The target was the HD-GYP domain-containing protein from Terrabacteria group bacterium ANGP1.

Target sequence: MKAVRHHHERYDGMGYPDGLRGEQIPLGARILAVADTFDAMTSERPYRAAMSDEAACAEIERCKGTQFDPEVADAFLRTRKSVSVVA

Starting nanobody sequence: QVQLQESGGGLVQPGGSLTLSCAASGYTDRILMMGWFRQAPGKENEGVAAISVKYGFTTYADSVKGRFTISRDNAKDTVYLRMNSLKPEDTAIYYCASIAEDPETGEREWYWGQGTQVTVSS

Predicted structure:
Amino acid sequence: MKAVRHHHERYDGMGYPDGLRGEQIPLGARILAVADTFDAMTSERPYRAAMSDEAACAEIERCKGTQFDPEVADAFLRTRKSVSVVA
Amino acid sequence: QVQLQESGGGLVQPGGSLTLSCAASGYTDRILMMGWFRQAPGKENEGVAAISVKYGFTTYADSVKGRFTISRDNAKDTVYLRMNSLKPEDTAIYYCASIAEDPETGEREWYWGQGTQVTVSS
Repeated sequence: MKAVRHHHERYDGMGYPDGLRGEQIPLGARILAVADTFDAMTSERPYRAAMSDEAACAEIERCKGTQFDPEVADAFLRTRKSVSVVA
Repeated sequence: QVQLQESGGGLVQPGGSLTLSCAASGYTDRILMMGWFRQAPGKENEGVAAISVKYGFTTYADSVKGRFTISRDNAKDTVYLRMNSLKPEDTAIYYCASIAEDPETGEREWYWGQGTQVTVSS
């Protein structure tokens, strides 16, 4: 149950609920942190328009080592580099 | 609800290889992550490998990097753990796990298989 509880933890320890940092955060939670953030940024919301994939990836890159596990973020970003954008 | 069924465990010699499979059934279109955890006798449960279902990126515990590979077959709702260069310290019960949204409550919950034993011994 901790992975679901901890998917709002930040890699730098400034998240919640327990303030876990680095490897204290379960692997599943570290994956979800990146995936959830990308989904939130690229999804249309009632109060804001969706960001482009490119802008969302730039934000994830900017937050490596703070919000996100750098290795998990890089693994995600590598998948986006190999994706062909189809209109 | 998601049900997970592991298979492929067994006895293997040090340096050997083994591939575990985990088939998901039930409300599988709400699965967000699948992964493998293990518990050795007298030790805490530890994450081994995980994969994002939607985006396909993976992560590994340091102790298995370069030796283990997680992969997923979207058409079969199945994840695999290919384990190479096995060591006695890899001996554990391996559990498939997923995080999925409960279709009745909308809440994210962990779902676990019953485990499969991997024993690395000569």

All structures and effects on binding were predicted computationally, and none was measured.

## Variant 1: E109Y+W110Y

E109Y+W110Y, in CDR3, was predicted to make the nanobody bind the target far better. E109 had lacked a stable partner, whereas Y109 lay against target M1, K2 and A3. W110 had contacted target M1 and A3, while Y110 met V4 and formed a backbone hydrogen bond with K2. Binder R108 added another with target V4. Closer pairing with this target loop probably helped, although neither swap was tested alone. The variant became the current lead.

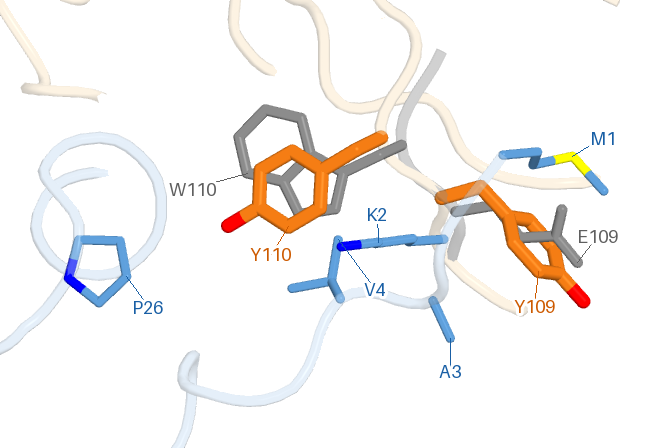
E109Y+W110Y near target M1, K2, A3 and V4, with old side chains in gray, new ones in orange and target residues in blue. These views use one predicted model apiece and draw its polar contacts as dashes; the text goes by what most predictions agree on, which may be fewer bonds.

## Variant 2: F57L+Y110W

Versus the current lead, F57L+Y110W was modelled as binding far worse. In CDR2, F57 had occupied a hydrophobic patch formed by target I31, V34, A35, V72, A75 and F76. The variant could not be placed reliably, so its contacts were unknown. Leucine may have been too small for the patch, but the reversion in CDR3 may also have contributed.

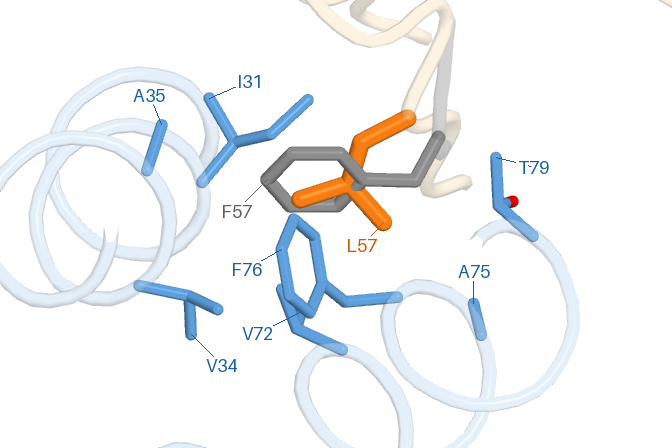
F57L among target I31, V34, A35, V72, A75 and F76.

## Variant 3: I99L+Y109Q

The nanobody with I99L+Y109Q, both in CDR3, was expected to bind much less tightly than the current lead. L99 retained target V4 and L32 but no longer reached G28. Q109 lost the tyrosine's contacts with target M1, K2 and A3, and the backbone bond from binder R108 to target V4 disappeared. A flexible polar side chain plausibly supported this loop less well than a ring.

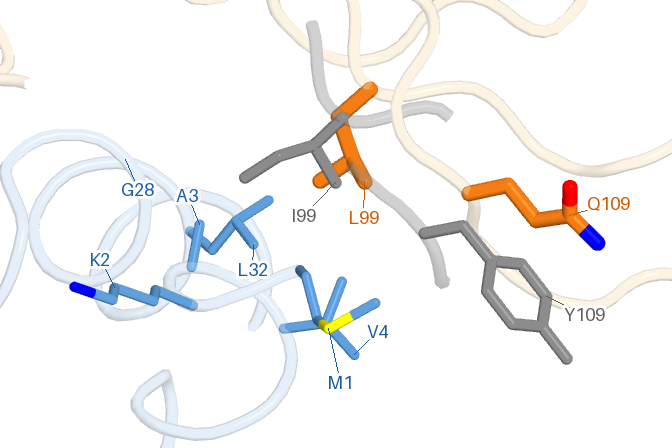
I99L+Y109Q with target M1, K2, A3, V4, G28 and L32.

## Variant 4: F57H+Y111G

F57H+Y111G was predicted to be strongly detrimental to binding. No dependable arrangement of the complex emerged. Histidine would bring a smaller, polar ring to the hydrophobic site of binder F57, and glycine would remove the CDR3 side chain that had rested on target M1. Either could have caused the decline.

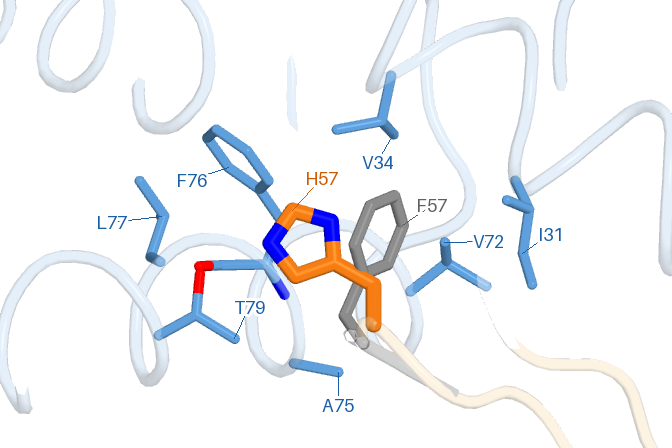
F57H, superimposed on the earlier design's pose, near target I31, V34, V72, A75 and F76.

## Variant 5: L32I+Y55Q

L32I+Y55Q made predicted binding far weaker. In CDR1, I32 preserved the contact with target L32. In CDR2, Q55 still met target A35 and F76, but lost the tyrosine's packing against F38 and D39 and its hydrogen bond to D39. Binder W112 also left target K2. The missing ring seemed the likelier cause, though it was not isolated.

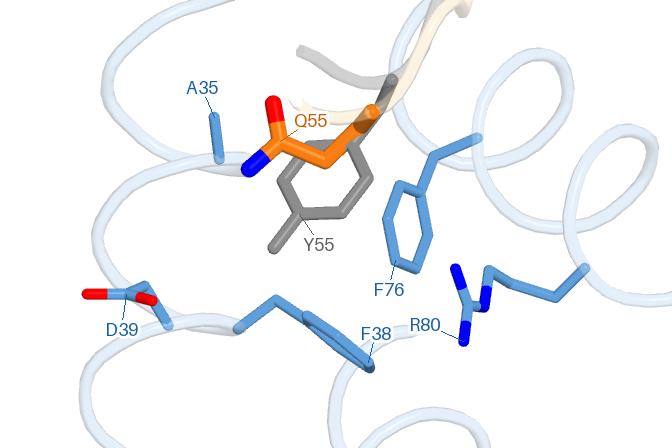
Y55Q beside target A35, F38, D39 and F76.

## Variant 6: Y55G+R108Y

Relative to the current lead, Y55G+R108Y was computed to bind far worse. Its position on the target remained uncertain. Glycine removed the ring that had covered target A35, F38, D39 and F76, while a neutral tyrosine could not reproduce the salt bridge from binder R108 to target D36. Either loss may have mattered.

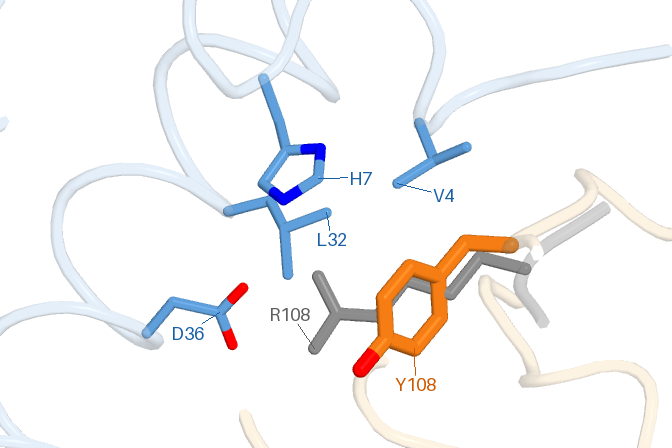
R108Y with target V4, H7, L32 and D36.

## Variant 7: F57L+Y110L

The binder carrying F57L+Y110L was expected to hold the target much less tightly than the current lead did. No trustworthy complex was obtained. Leucines replaced the rings that had faced the target's hydrophobic helical patch and its V4. This again suggested a need for phenylalanine at binder position 57, although the second swap confounded the comparison.

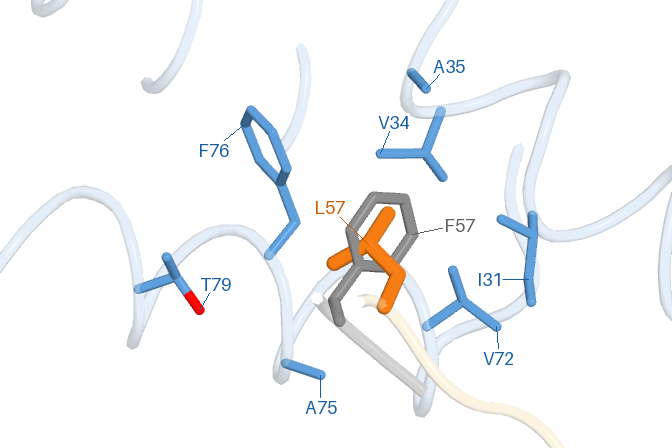
F57L near target I31, V34, A35, V72, A75 and F76.

## Variant 8: S52F

Applied alone, S52F in CDR2 was predicted to be highly detrimental. Serine had only grazed target I31, whereas phenylalanine pressed against I31 and A35. However, binder F57 lost target V34 and A35 while gaining T79, and binder L32 lost target L32. The added ring apparently crowded F57 out of its preferred seat.

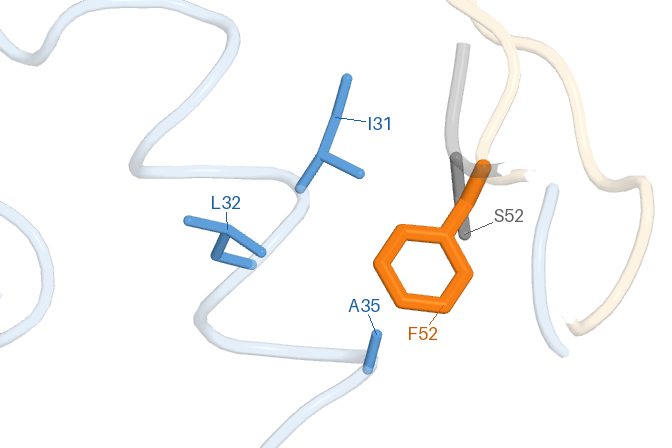
S52F beside target I31, L32 and A35.

## Variant 9: A50P+I51V

A50P+I51V, in CDR2, was predicted to make the nanobody bind worse. Both original residues had been marginal to the interface. P50 settled against target L27, G28 and I31, while V51 made no lasting contact. Despite a new salt bridge from binder E107 to target K2, binder T59 and I99 lost target I31 and V4, respectively. Proline may have distorted the backbone and disturbed existing packing.

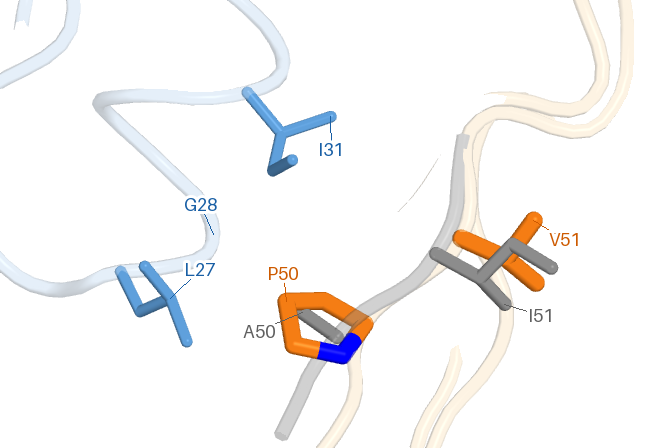
A50P+I51V with target L27, G28 and I31.

## Variant 10: T59V

Compared with the current lead, T59V was modelled as binding about equally well. Valine, similar in shape to threonine, kept this CDR2 position against target L27, I31 and V72, suggesting that the hydroxyl was dispensable. The swap was not retained.

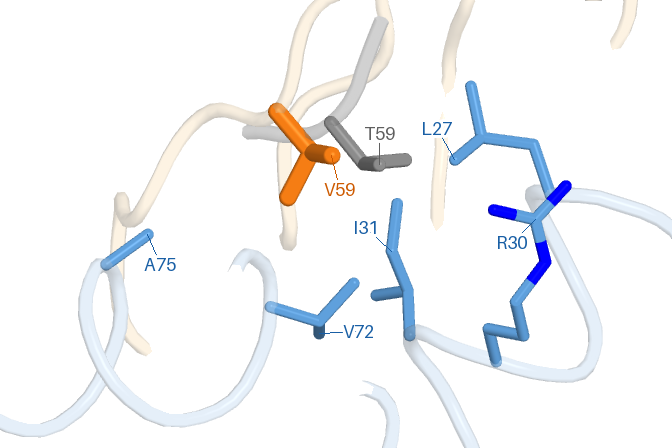
T59V near target L27, I31 and V72.

## Variant 11: S52M

The nanobody with S52M was expected to bind less tightly than the current lead. Methionine extended onto target I31 and A35, but binder F57 again lost target V34 and A35, and binder T59 lost target L27. The penalty was milder than with phenylalanine, perhaps because a flexible chain was easier to accommodate.

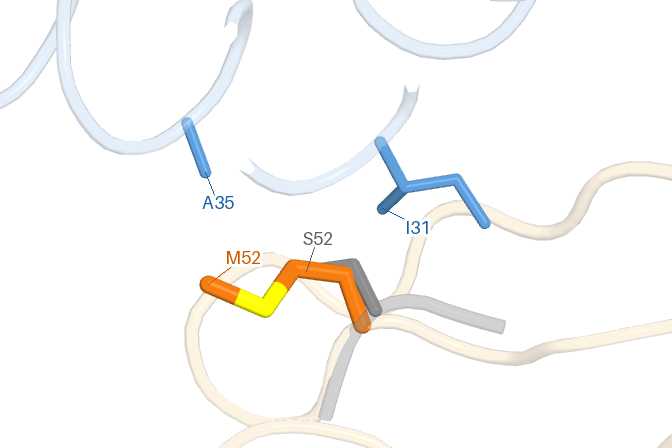
S52M beside target I31 and A35.

## Variant 12: Y55F+I99L

Y55F+I99L was predicted to be very unfavorable for binding. F55 preserved the ring's contacts with target A35, F38, D39 and F76 but lacked the hydroxyl to hydrogen-bond with D39. L99 again failed to reach target G28. The lost bond, the altered branching at position 99, or both could have been responsible.

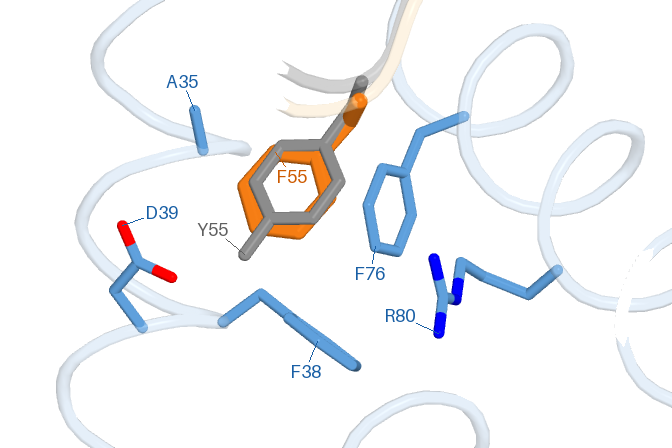
Y55F with target A35, F38, D39 and F76.

## Variant 13: F57L+Y109G

F57L+Y109G made computed binding much poorer. The binding geometry was unresolved, leaving no new contacts to interpret. The pair removed aromatic side chains from both the target's helical patch and its M1–A3 segment, presumably weakening the hold of CDR2, CDR3 or both.

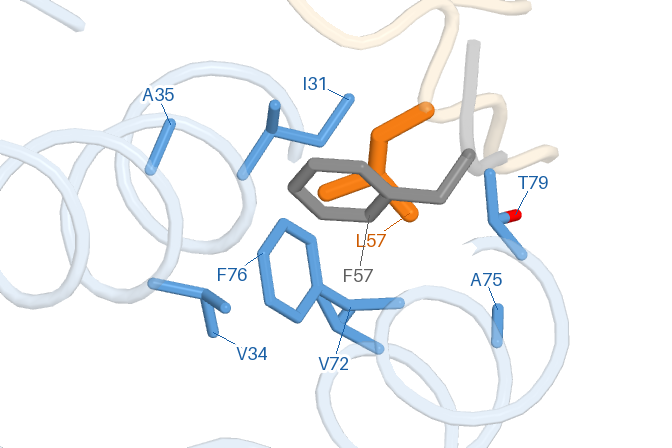
F57L alongside target I31, V34, A35, V72, A75 and F76.

## Variant 14: A50P+Y55W

Against the current lead, A50P+Y55W was predicted to bind worse. W55 kept the tyrosine's partners, including a hydrogen bond to target D39. P50 again met target L27, G28 and I31, while binder T59 lost target I31 and binder I99 lost target G28. The resemblance to variant 9 pointed toward proline, without excluding a cost from the larger ring.

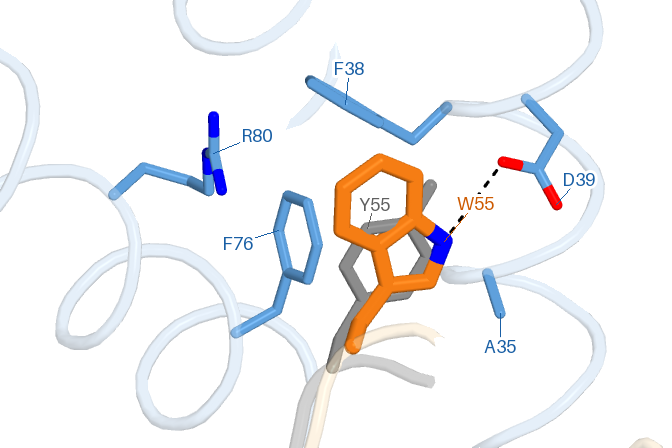
Y55W near target A35, F38, D39 and F76.

## Variant 15: A50R+I51L

The binder bearing A50R+I51L was expected to bind far more weakly than the current lead. It could not be positioned with any certainty. A50 had sat at the edge of target L27 and I31, a nonpolar setting probably ill suited to a long, charged arginine. The contribution of I51L was unknown.

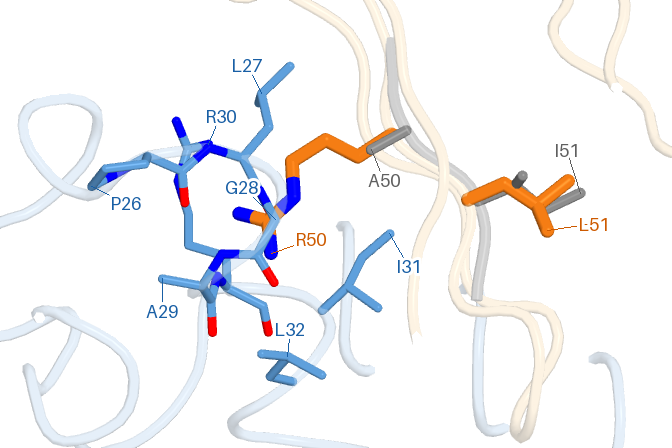
A50R+I51L, overlaid on the earlier design's pose, near target L27, G28 and I31.

## Variant 16: T58A

T58A, in CDR2, was predicted to be beneficial for binding. Threonine had only skimmed target A75, and alanine was similarly peripheral to I31 and A75. Binder A50 gained contact with target L27, while binder M33 lost target I31. The smaller residue may have let CDR2 settle differently, but the contacts offered no clear explanation. This variant became the current lead.

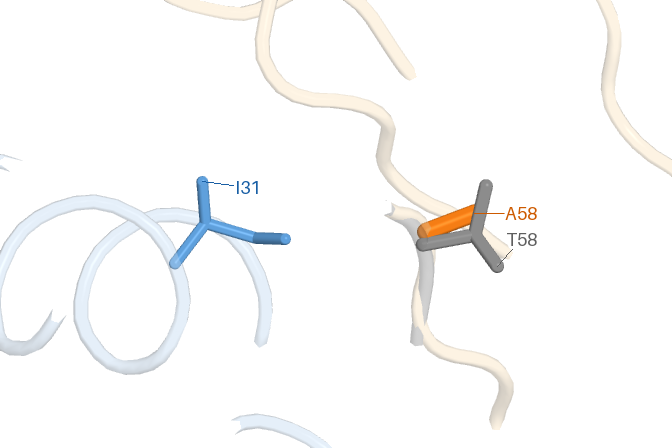
T58A beside target I31.

## Variant 17: Y111W

Y111W left predicted binding essentially unchanged. Either ring at this CDR3 position rested on target M1, so the larger surface of tryptophan appeared to add nothing. Tyrosine was kept.

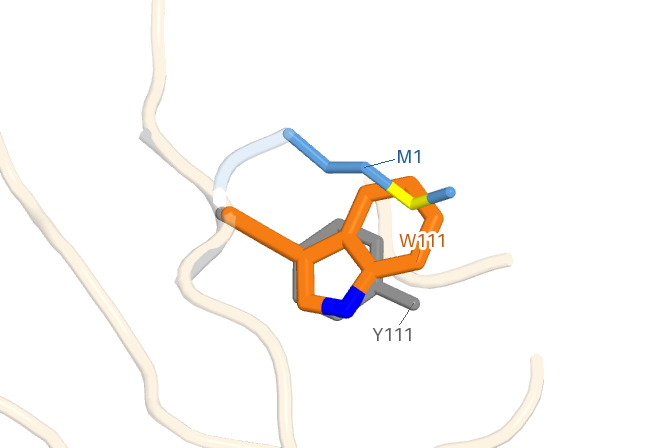
Y111W with target M1.

## Variant 18: L32D+M33V

Versus the current lead, L32D+M33V in CDR1 was modelled as binding better. D32 largely gave up the leucine's contact with target L32. V33 engaged target I31 and L32, whereas methionine had met G28, and binder R108 also gained target L32. The compact valine may have taken over local hydrophobic packing, though the swaps were not separated. Both were carried forward as the current lead.

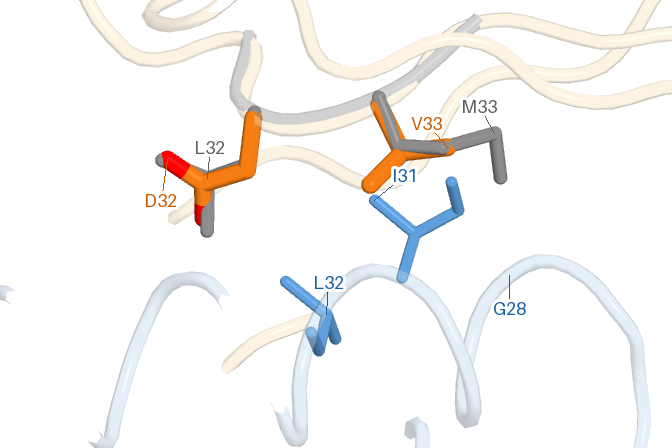
L32D+M33V near target G28, I31 and L32.

## Variant 19: R108L+Y109E

The nanobody with R108L+Y109E was expected to bind far less tightly than the current lead. L108 still touched target V4 but lost the backbone bond to it, the contact with target L32 and the salt bridge to D36. E109 left target M1, K2 and A3 and merely brushed V4. Binder Y110 also lost its backbone bond to target K2, suggesting that the pairing of CDR3 with the target loop had loosened.

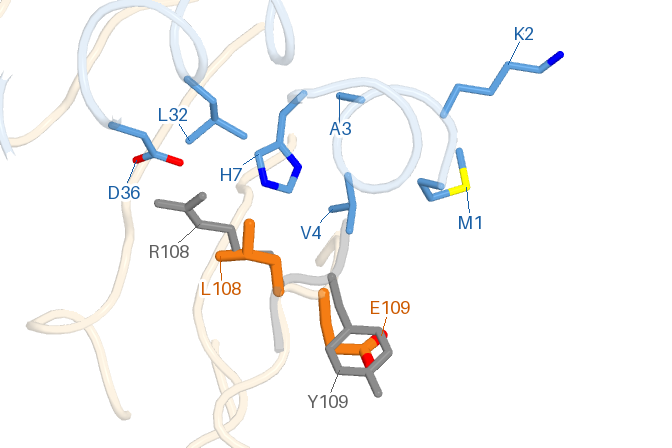
R108L+Y109E with target M1, K2, A3, V4, L32 and D36.

## Final design and target preferences

The best design was variant 18, which carried L32D+M33V+T58A+E109Y+W110Y and was predicted to bind far better than the starting nanobody.

Final sequence: QVQLQESGGGLVQPGGSLTLSCAASGYTDRIDVMGWFRQAPGKENEGVAAISVKYGFATYADSVKGRFTISRDNAKDTVYLRMNSLKPEDTAIYYCASIAEDPETGERYYYWGQGTQVTVSS

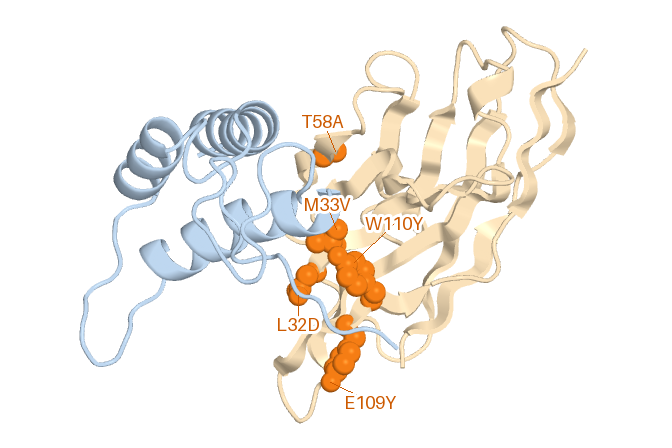
The final complex, with the target in pale blue, the binder in pale orange and side chains that differ from the start as orange spheres.

On the target's helices, the predictions favored aromatic CDR2 residues with compact neighbors. Binder F57 filled the hydrophobic patch around target I31, V72 and F76, and binder Y55 combined ring packing with a hydrogen bond to target D39. Small residues suited binder positions 50, 52 and 58, and position 59 accepted threonine or valine. Binder V33, introduced together with D32, and I99 supplied branched hydrophobic side chains near target L32. Binder K54, K65 and R108 formed salt bridges with target D39, E71 and D36, respectively, although the lysines were never varied.

Along the target's M1–V4 loop, the predictions favored backbone hydrogen bonds from binder R108 and Y110, supported by tyrosine at 109 and either tyrosine or tryptophan at 111.

They disfavored bulk at binder position 52, where new contacts came at the expense of existing ones. On the evidence of paired swaps only, they also argued against proline or arginine at 50, leucine at 99, loss of the ring or hydrogen-bond donor at 55, and replacement of F57, R108, Y109 or Y110.